User: What is the target, and where does the binder sit on it?

Expert: It is a small ubiquitin-related modifier (SUMO) from asterid plants. The site comprises an exposed strand, a neighbouring helix and the hydrophobic groove between them, bordered by positive charges. All structures and outcomes here are computed, with no experiment to confirm them.

User: The binder is a nanobody, and both chains are numbered sequentially.

Target: MDVCCLQDGNELFFRIRRSTQLKKLMGAYCDRQSMELNSVAFLFDGRRLRAEQTPHELEMEDGDEIDAMLHQTGGASA

Starting nanobody: QVQLVESGGGLVQPGGSLRLSCAASGFTLSNYVASWVRQAPGEGFEWVSSIDRYGGIEDGDSAKGRFTTSRDDAKNTLYLQMSNLQPEDTGVYYCATSDDEDILPLGPSWGQGTQVTVSS

The two are predicted to dock like this:
Amino acid sequence: MDVCCLQDGNELFFRIRRSTQLKKLMGAYCDRQSMELNSVAFLFDGRRLRAEQTPHELEMEDGDEIDAMLHQTGGASA
Amino acid sequence: QVQLVESGGGLVQPGGSLRLSCAASGFTLSNYVASWVRQAPGEGFEWVSSIDRYGGIEDGDSAKGRFTTSRDDAKNTLYLQMSNLQPEDTGVYYCATSDDEDILPLGPSWGQGTQVTVSS
């Protein structure tokens, strides 16, 4: 299935299997954007995703969008 | 230095054929899932086909019956043989790799791609 990761108008497109844990998508996105995984929040339908969830259990459809939100604090809170 | 270079595109008439190449350097292509992706003017990215590390091929709807994907391990090169080309096949063709067959990047590509134009 095709999924679009969107950050502030920037769209990255991925093909992912419905049974694959979203940690693979999150990792691929962060690698492409040169970001750390723990610095980005991923949202689907307004809800924060967890790495162990799958497109199947979220009932995602082809062409669905995931929002990627960079943590905006700028501070070292981790 | 890791690099993928697409070539072999051009201008052809409807019904024509082209063979695209994607030469990989700096890594061994057969250790990855390799894919062809295309983008028509003003449109999003469309997955064309993939070949896995074991030579298994998966075709998208646009490729079935017309395009053949192959890989030459000795030349470290991915190929797309296109036949019966039509105007809707016009676009820039890119190759991409992934170390996981469950997640494939479709775009935007970092490479220049190779332009295929099908017009009378």
């Amino acid at each position: 299935m095709d999924v679009c990761c969107l950050q502030d108008g920037n769209e990255l497109f991925f093909r992912i299997r419905r049974s694959t844990q979203l940690k693979k998508l999150m990792g691929a996105y962060c690698d492409r954007q040169s970001m750390e995984l723990n610095s980005v929040a991923f949202l689907f339908d307004g809800r924060r995703l967890r790495a162990e969830q799958t497109p199947h259990e979220l009932e995602m459809e082809d062409g669905d969008e995931i929002d990627a939100m960079l943590h905006q604090t700028g501070g070292a809170s981790a | 230095q890791v690099q993928l270079v697409e070539s072999g595109g051009g201008l052809v008439q409807p019904g024509g054929s082209l063979r695209l190449s994607c030469a990989a350097s700096g890594f061994t292509l057969s250790n990855y899932v390799a894919s062809w992706v295309r983008q028509a003017p003003g449109e999003g990215f469309e997955w064309v086909s993939s070949i896995d590390r074991y030579g298994g091929i998966e075709d998208g709807d646009s490729a079935k019956g017309r395009f053949t994907t192959s890989r030459d391990d000795a030349k470290n090169t991915l190929y797309l043989q296109m036949s019966n080309l039509q105007p809707e096949d016009t676009g820039v063709y890119y190759c991409a790799t992934s170390d996981d067959e469950d997640i494939l990047p479709l775009g935007p590509s970092w490479g220049q791609g190779t332009q295929v134009t099908v017009s009378s």

How do they meet?

Expert: The binder's CDR3 loop pairs its backbone with target F13, R15 and R17, and faces the groove formed by target F14, I16, K24 and L25. Binder framework residues F45, W47 and W110 rest against target F13, R15 and R32, respectively.

User: The first candidate is D100→Y/P108→A, both in CDR3. What happens?

Expert: Binder D100 forms a salt bridge with target K24, while P108 touches target L12 and hydrogen-bonds through its backbone to R32. The pair is predicted to impair binding severely, leaving no reliable pose. Losing either the charge or proline's rigidity could be responsible.

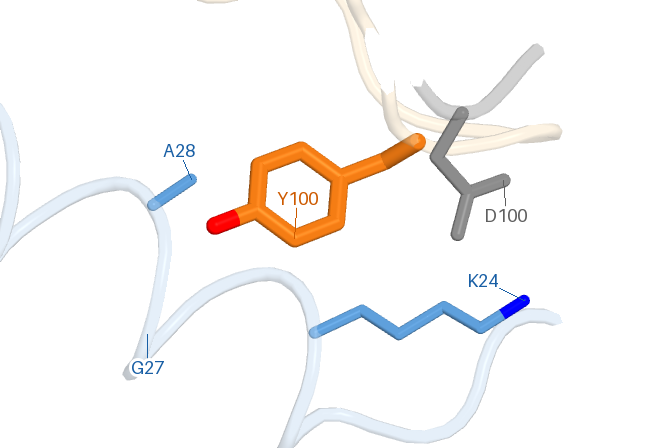
D100→Y near target K24, G27 and A28, with the old side chain gray, the new one orange and target residues blue. Throughout, dashed lines are the polar contacts of just the one model drawn; the description keeps to bonds found in a majority of the models.

User: What about L106→Y?

Expert: Binder L106 pairs with the backbone of target F13 and lies against F13, F14 and R15. Tyrosine comes out far behind in the prediction. The binder cannot be placed with confidence, perhaps because the ring is too bulky here.

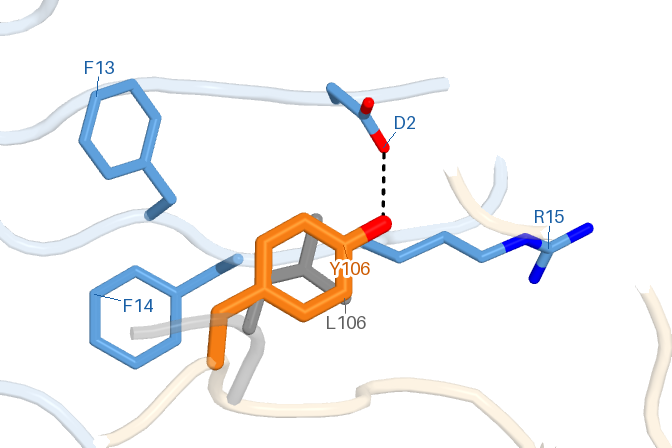
L106→Y beside target D2, F13, F14 and R15.

User: And P108→K alone?

Expert: This replaces the proline next to target L12 and R32, and is predicted to impair binding greatly. No dependable complex forms. Lysine may loosen the loop and be repelled by R32.

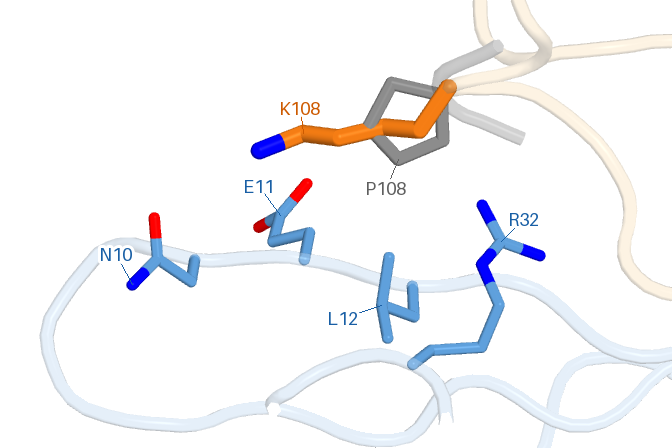
P108→K with target N10, E11, L12 and R32.

User: How does D102→T/P108→E fare?

Expert: Besides the proline, this changes binder D102, which touches target T20 and forms salt bridges with R17 and K24. It falls far behind in the prediction, with an uncertain pose. Alanine, lysine and glutamate at 108 all accompany large setbacks, suggesting the proline's shape matters, though only lysine is tested alone.

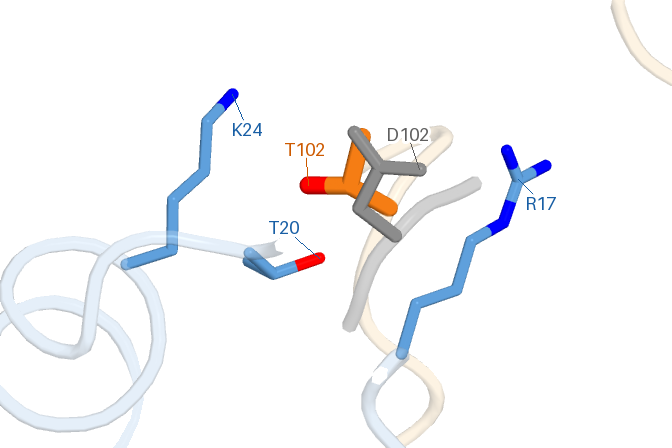
D102→T near target R17, T20 and K24.

User: What does I103→R/L104→V do?

Expert: Binder I103 fills the target's groove, and L104 lies along target R15, bonded backbone to backbone. The candidate is predicted to impair binding sharply and yields no trustworthy pose. Burying arginine in a hydrophobic groove near K24 is a likely cost, although valine may contribute.

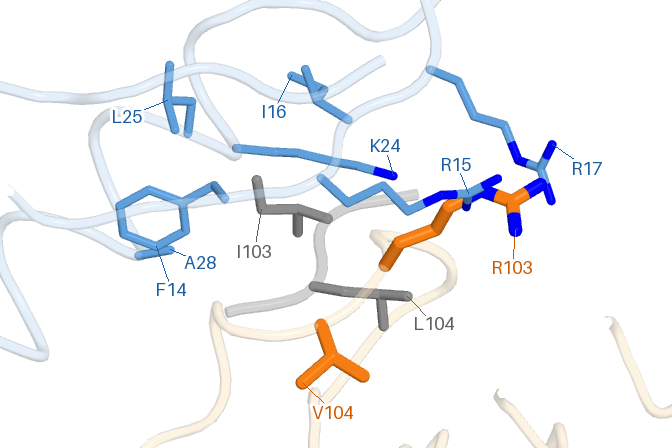
I103→R/L104→V laid onto the parent's pose, with target F14, R15, I16, R17, K24, L25 and A28.

User: What about D100→E/D102→V?

Expert: Both binder aspartates pair with target K24, and D102 also with R17. In the prediction this comes out far behind, without a settled pose. Valine removes a charge and glutamate shifts another outward, which may spoil the fit to this basic patch.

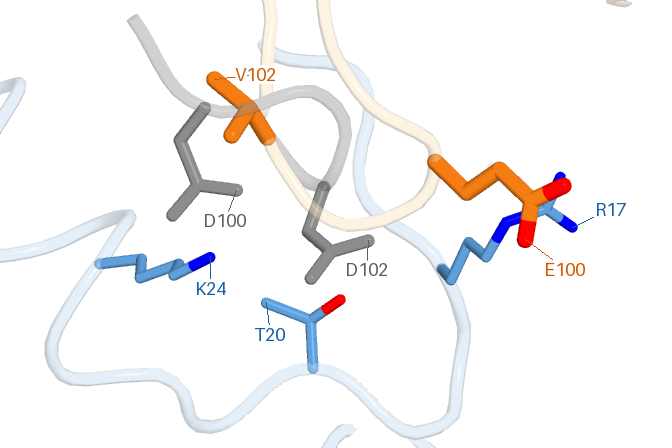
D100→E/D102→V beside target R17, T20 and K24.

User: And L104→I?

Expert: The leucine rests on target R15 and bonds to its backbone. Isoleucine is predicted to improve binding, so this becomes the parent sequence. It makes the same contacts, while binder D100 stops packing against K24. The contacts do not explain the gain, but isoleucine's branching near the backbone may favor the extended strand shape.

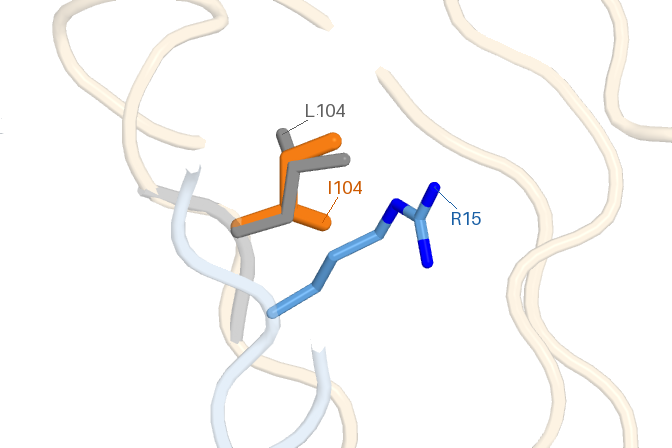
L104→I against target R15.

User: How does D102→W/I103→L compare with that parent?

Expert: Binder D102 bridges target R17 and K24, and I103 now touches F14, K24 and L25. The pair comes out far behind in the prediction. Tryptophan lies against R17, T20 and K24, leucine also reaches I16, and binder E58 gains a salt bridge with R15. The added contacts probably cannot replace the aspartate's charge.

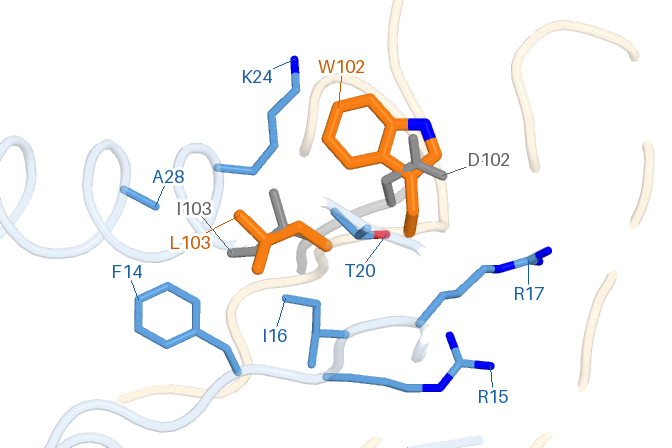
D102→W/I103→L among target F14, R15, I16, R17, T20, K24 and A28.

User: What about I103→L/P105→F?

Expert: Binder I103 sits in the groove, and P105 touches only target F14. Together the mutations are predicted to improve binding, and both enter the parent sequence. Leucine adds I16, and phenylalanine spans L12, F14 and R32, while binder W110 leaves R32. Fuller coverage of the groove probably helps, though neither mutation can be credited alone.

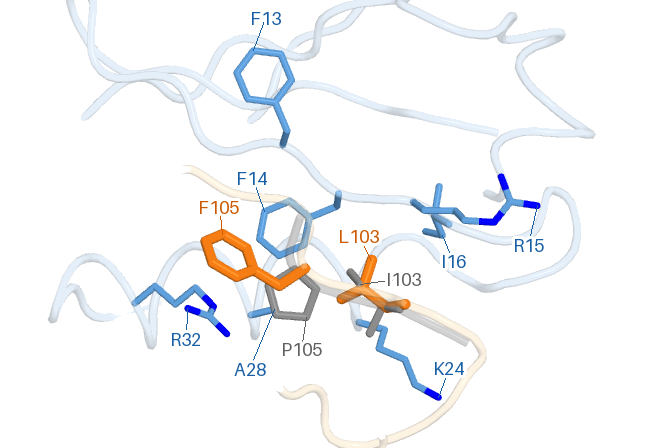
I103→L/P105→F with target F13, F14, R15, I16, K24, A28 and R32.

User: What happens with G107→T?

Expert: Binder G107 makes a backbone hydrogen bond with target F13. Threonine comes out behind in the prediction. It bonds to R32 and the F13 backbone and touches L12, but binder F105 and P108 both lose L12, with F105 gaining A28. Its branched side chain may displace its neighbours.

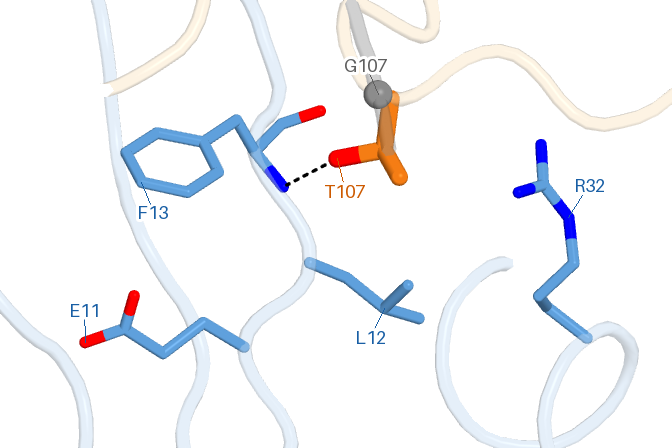
G107→T near target E11, L12, F13 and R32.

User: And L103→M/F105→N?

Expert: Binder L103 occupies the groove, and F105 covers target L12, F14 and R32. This candidate is predicted to impair binding. Methionine extends to A28 and binder W110 returns to R32, but asparagine retains only F14. A small polar residue at 105 probably leaves too much hydrophobic surface uncovered.

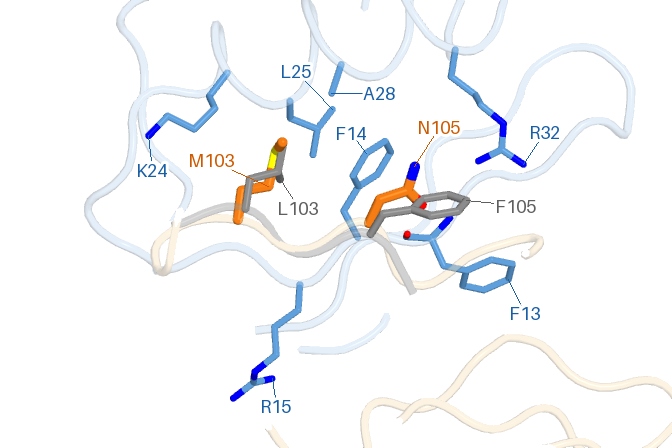
L103→M/F105→N with target F13, F14, R15, K24, L25, A28 and R32.

User: How about F105→M/G107→N?

Expert: Binder F105 lies across target L12, F14 and R32, and G107 pairs with F13. The prediction puts this candidate ahead, making it the parent sequence. Methionine contacts F14, A28 and R32, while asparagine touches L12 and hydrogen-bonds to the backbone of E11 and F13. The mutations may complement each other, with methionine leaving L12 to asparagine. That apparently outweighs losing the D102 salt bridge to R17, and the contacts of L106 with R15 and P108 with L12.

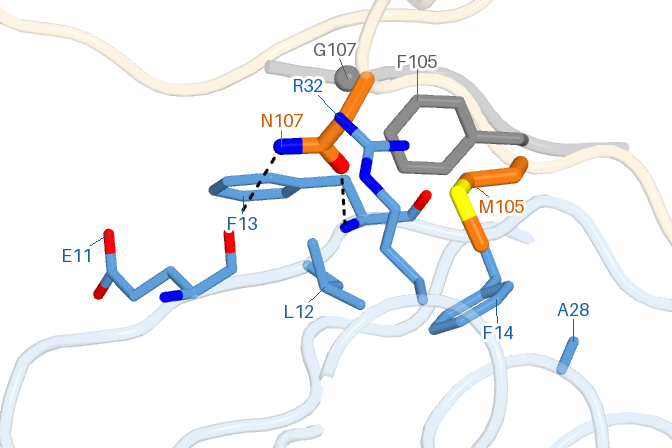
F105→M/G107→N beside target E11, L12, F13, F14, A28 and R32.

User: What does L103→D/I104→E do?

Expert: Binder L103 is in the groove, and I104 now contacts target R15 only through the backbone. Binding is predicted to be heavily impaired, and no credible pose emerges. Despite the basic residues nearby, burying aspartate against F14, I16 and L25 is probably costly.

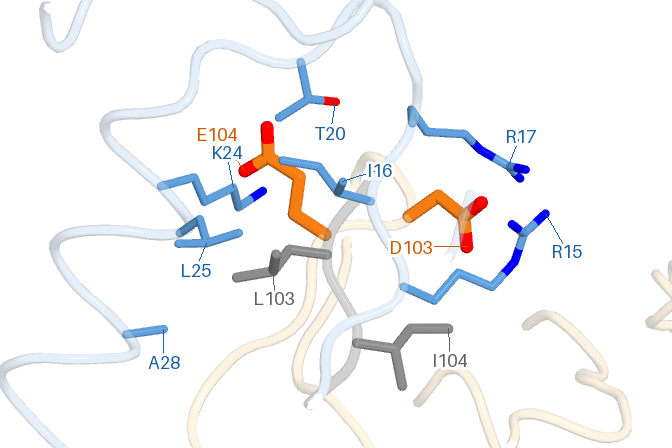
L103→D/I104→E laid onto the parent's pose, with target R15, I16, R17, T20, K24, L25 and A28.

User: And I104→F?

Expert: The isoleucine holds the backbone bond to target R15. Phenylalanine comes out behind in the prediction. That bond survives, binder D100 packs against K24, and E101 gains a backbone bond to R17, so the contacts offer no explanation for the decline.

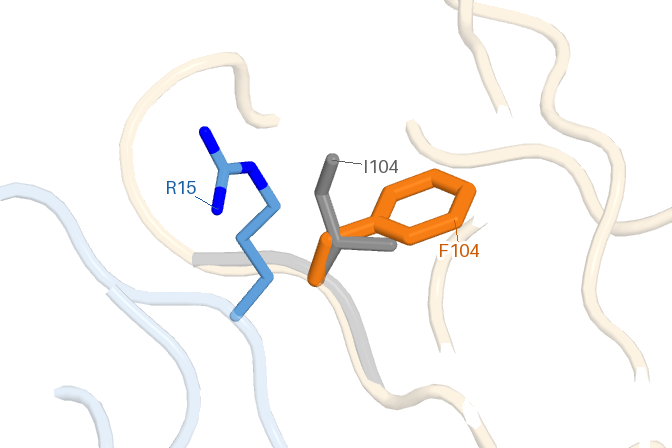
I104→F next to target R15.

User: What about I104→M?

Expert: Replacing the same isoleucine opposite target R15 is predicted to impair binding. The backbone bond stays and binder D100 and E101 make the same gains, but P108 loses its bond to R32. Flexible methionine may brace the strand less well.

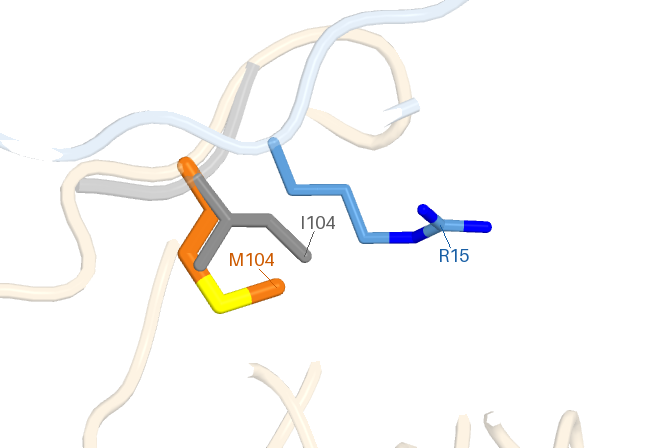
I104→M next to target R15.

User: How does I104→L/M105→L fare?

Expert: Binder I104 pairs with target R15, and M105 touches F14, A28 and R32. The double leucine ends up behind in the prediction. L104 keeps the backbone bond, L105 trades A28 for L12, and D100 packs against K24. Undoing the earlier isoleucine gain could account for this, so the effect of L105 is unclear.

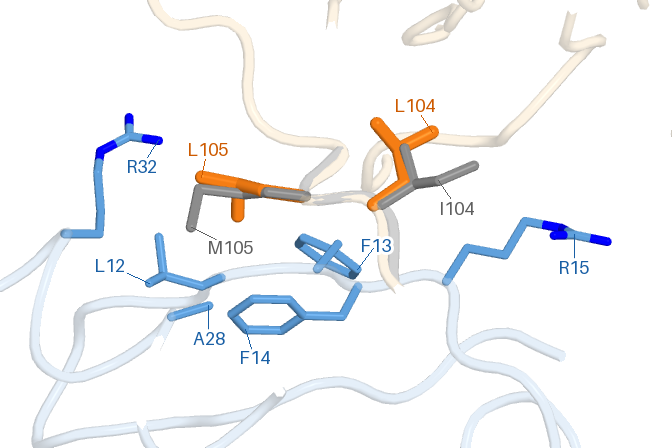
I104→L/M105→L with target L12, F13, F14, R15, A28 and R32.

User: What about E58→K/D100→G?

Expert: In the parent, CDR2 residue E58 forms salt bridges with target R15 and R17, and D100 with K24. The prediction leaves this candidate far behind. Lysine puts a positive charge near R17, and glycine makes no lasting contact. Lost attraction and added repulsion probably combine.

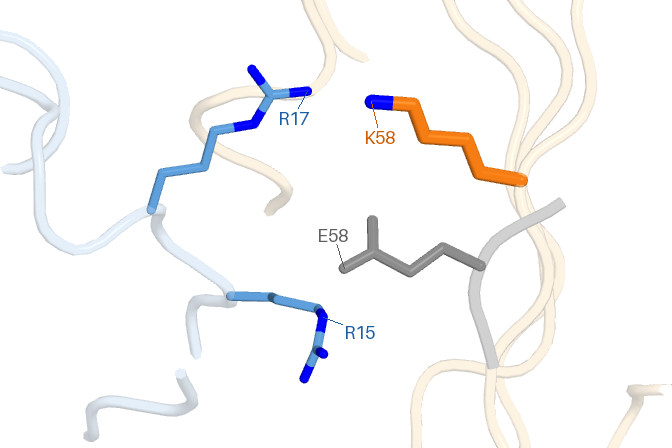
E58→K near target R15 and R17.

User: And I104→V/L106→V?

Expert: These binder residues pair with target R15 and F13, and L106 also packs against F13 and F14. The valines are predicted to impair binding greatly. Their backbone bonds persist, but V106 misses F14, N107 loses its bonds to E11 and F13, and P108 lets go of R32. Gains elsewhere, including V104 against R15 and D102 bridging R17, do not compensate. The shorter side chain at 106 may unsettle the adjoining loop.

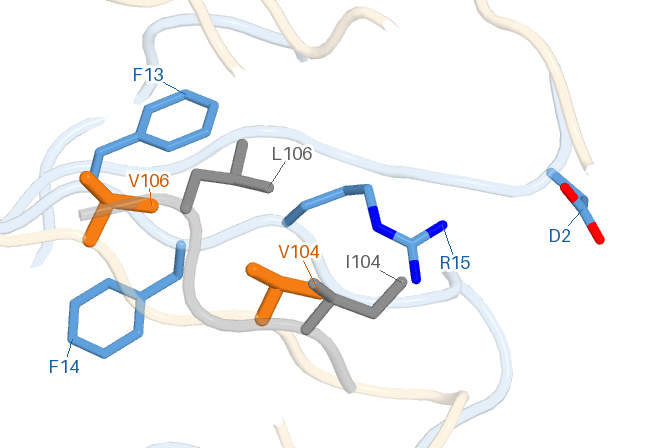
I104→V/L106→V beside target D2, F13, F14 and R15.

User: What happens with I104→N?

Expert: The isoleucine again contributes its backbone bond to target R15. Asparagine comes out far behind in the prediction. It adds a hydrogen bond to R15, and binder D100, E101 and D102 gain contacts, but M105 loses A28 and P108 loses R32. Asparagine's low preference for strands may weaken the whole segment.

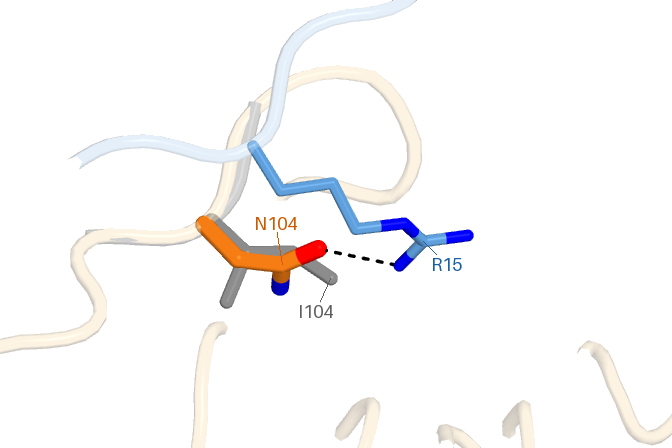
I104→N next to target R15.

User: Which design is best overall?

Expert: The one carrying I103→L/L104→I/P105→M/G107→N. It comes out far ahead of the start in the prediction, with a confidently modelled interface.

Final nanobody: QVQLVESGGGLVQPGGSLRLSCAASGFTLSNYVASWVRQAPGEGFEWVSSIDRYGGIEDGDSAKGRFTTSRDDAKNTLYLQMSNLQPEDTGVYYCATSDDEDLIMLNPSWGQGTQVTVSS

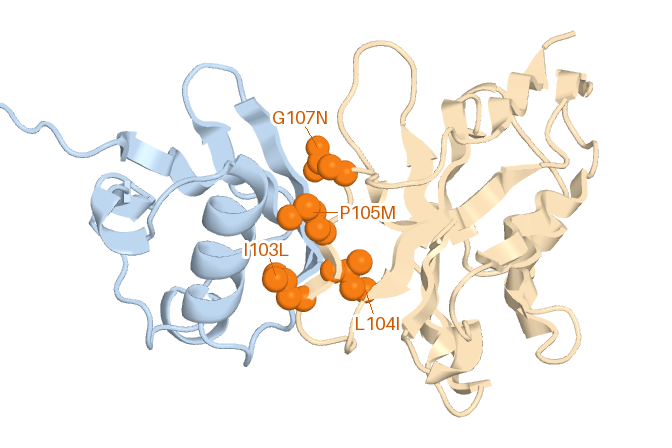
The final complex, with the target pale blue, the binder pale orange and side chains that differ from the start as orange spheres.

User: What does this target want from a binder?

Expert: The predictions favor a CDR3 strand that pairs with target F13, R15 and R17 while filling the adjacent groove with hydrophobic side chains. Leucine suits binder 103, against target F14, I16, K24 and L25, and methionine suits 105, against F14, A28 and R32. Isoleucine is preferred at 104, possibly for strand shape, with leucine at 106 and proline at 108. Asparagine at 107, tested only alongside M105, bonds to the target's backbone edge. Around this core, acidic binder residues 58, 100 and 102 complement target R15, R17 and K24.

The predictions disfavor removing those acids or the proline, and putting charge at 103, asparagine at 104 or 105, tyrosine at 106 or threonine at 107. Several of these lessons rest on paired mutations and remain tentative. Extra contacts alone are a poor guide, since candidates often gain them while predicted binding falls.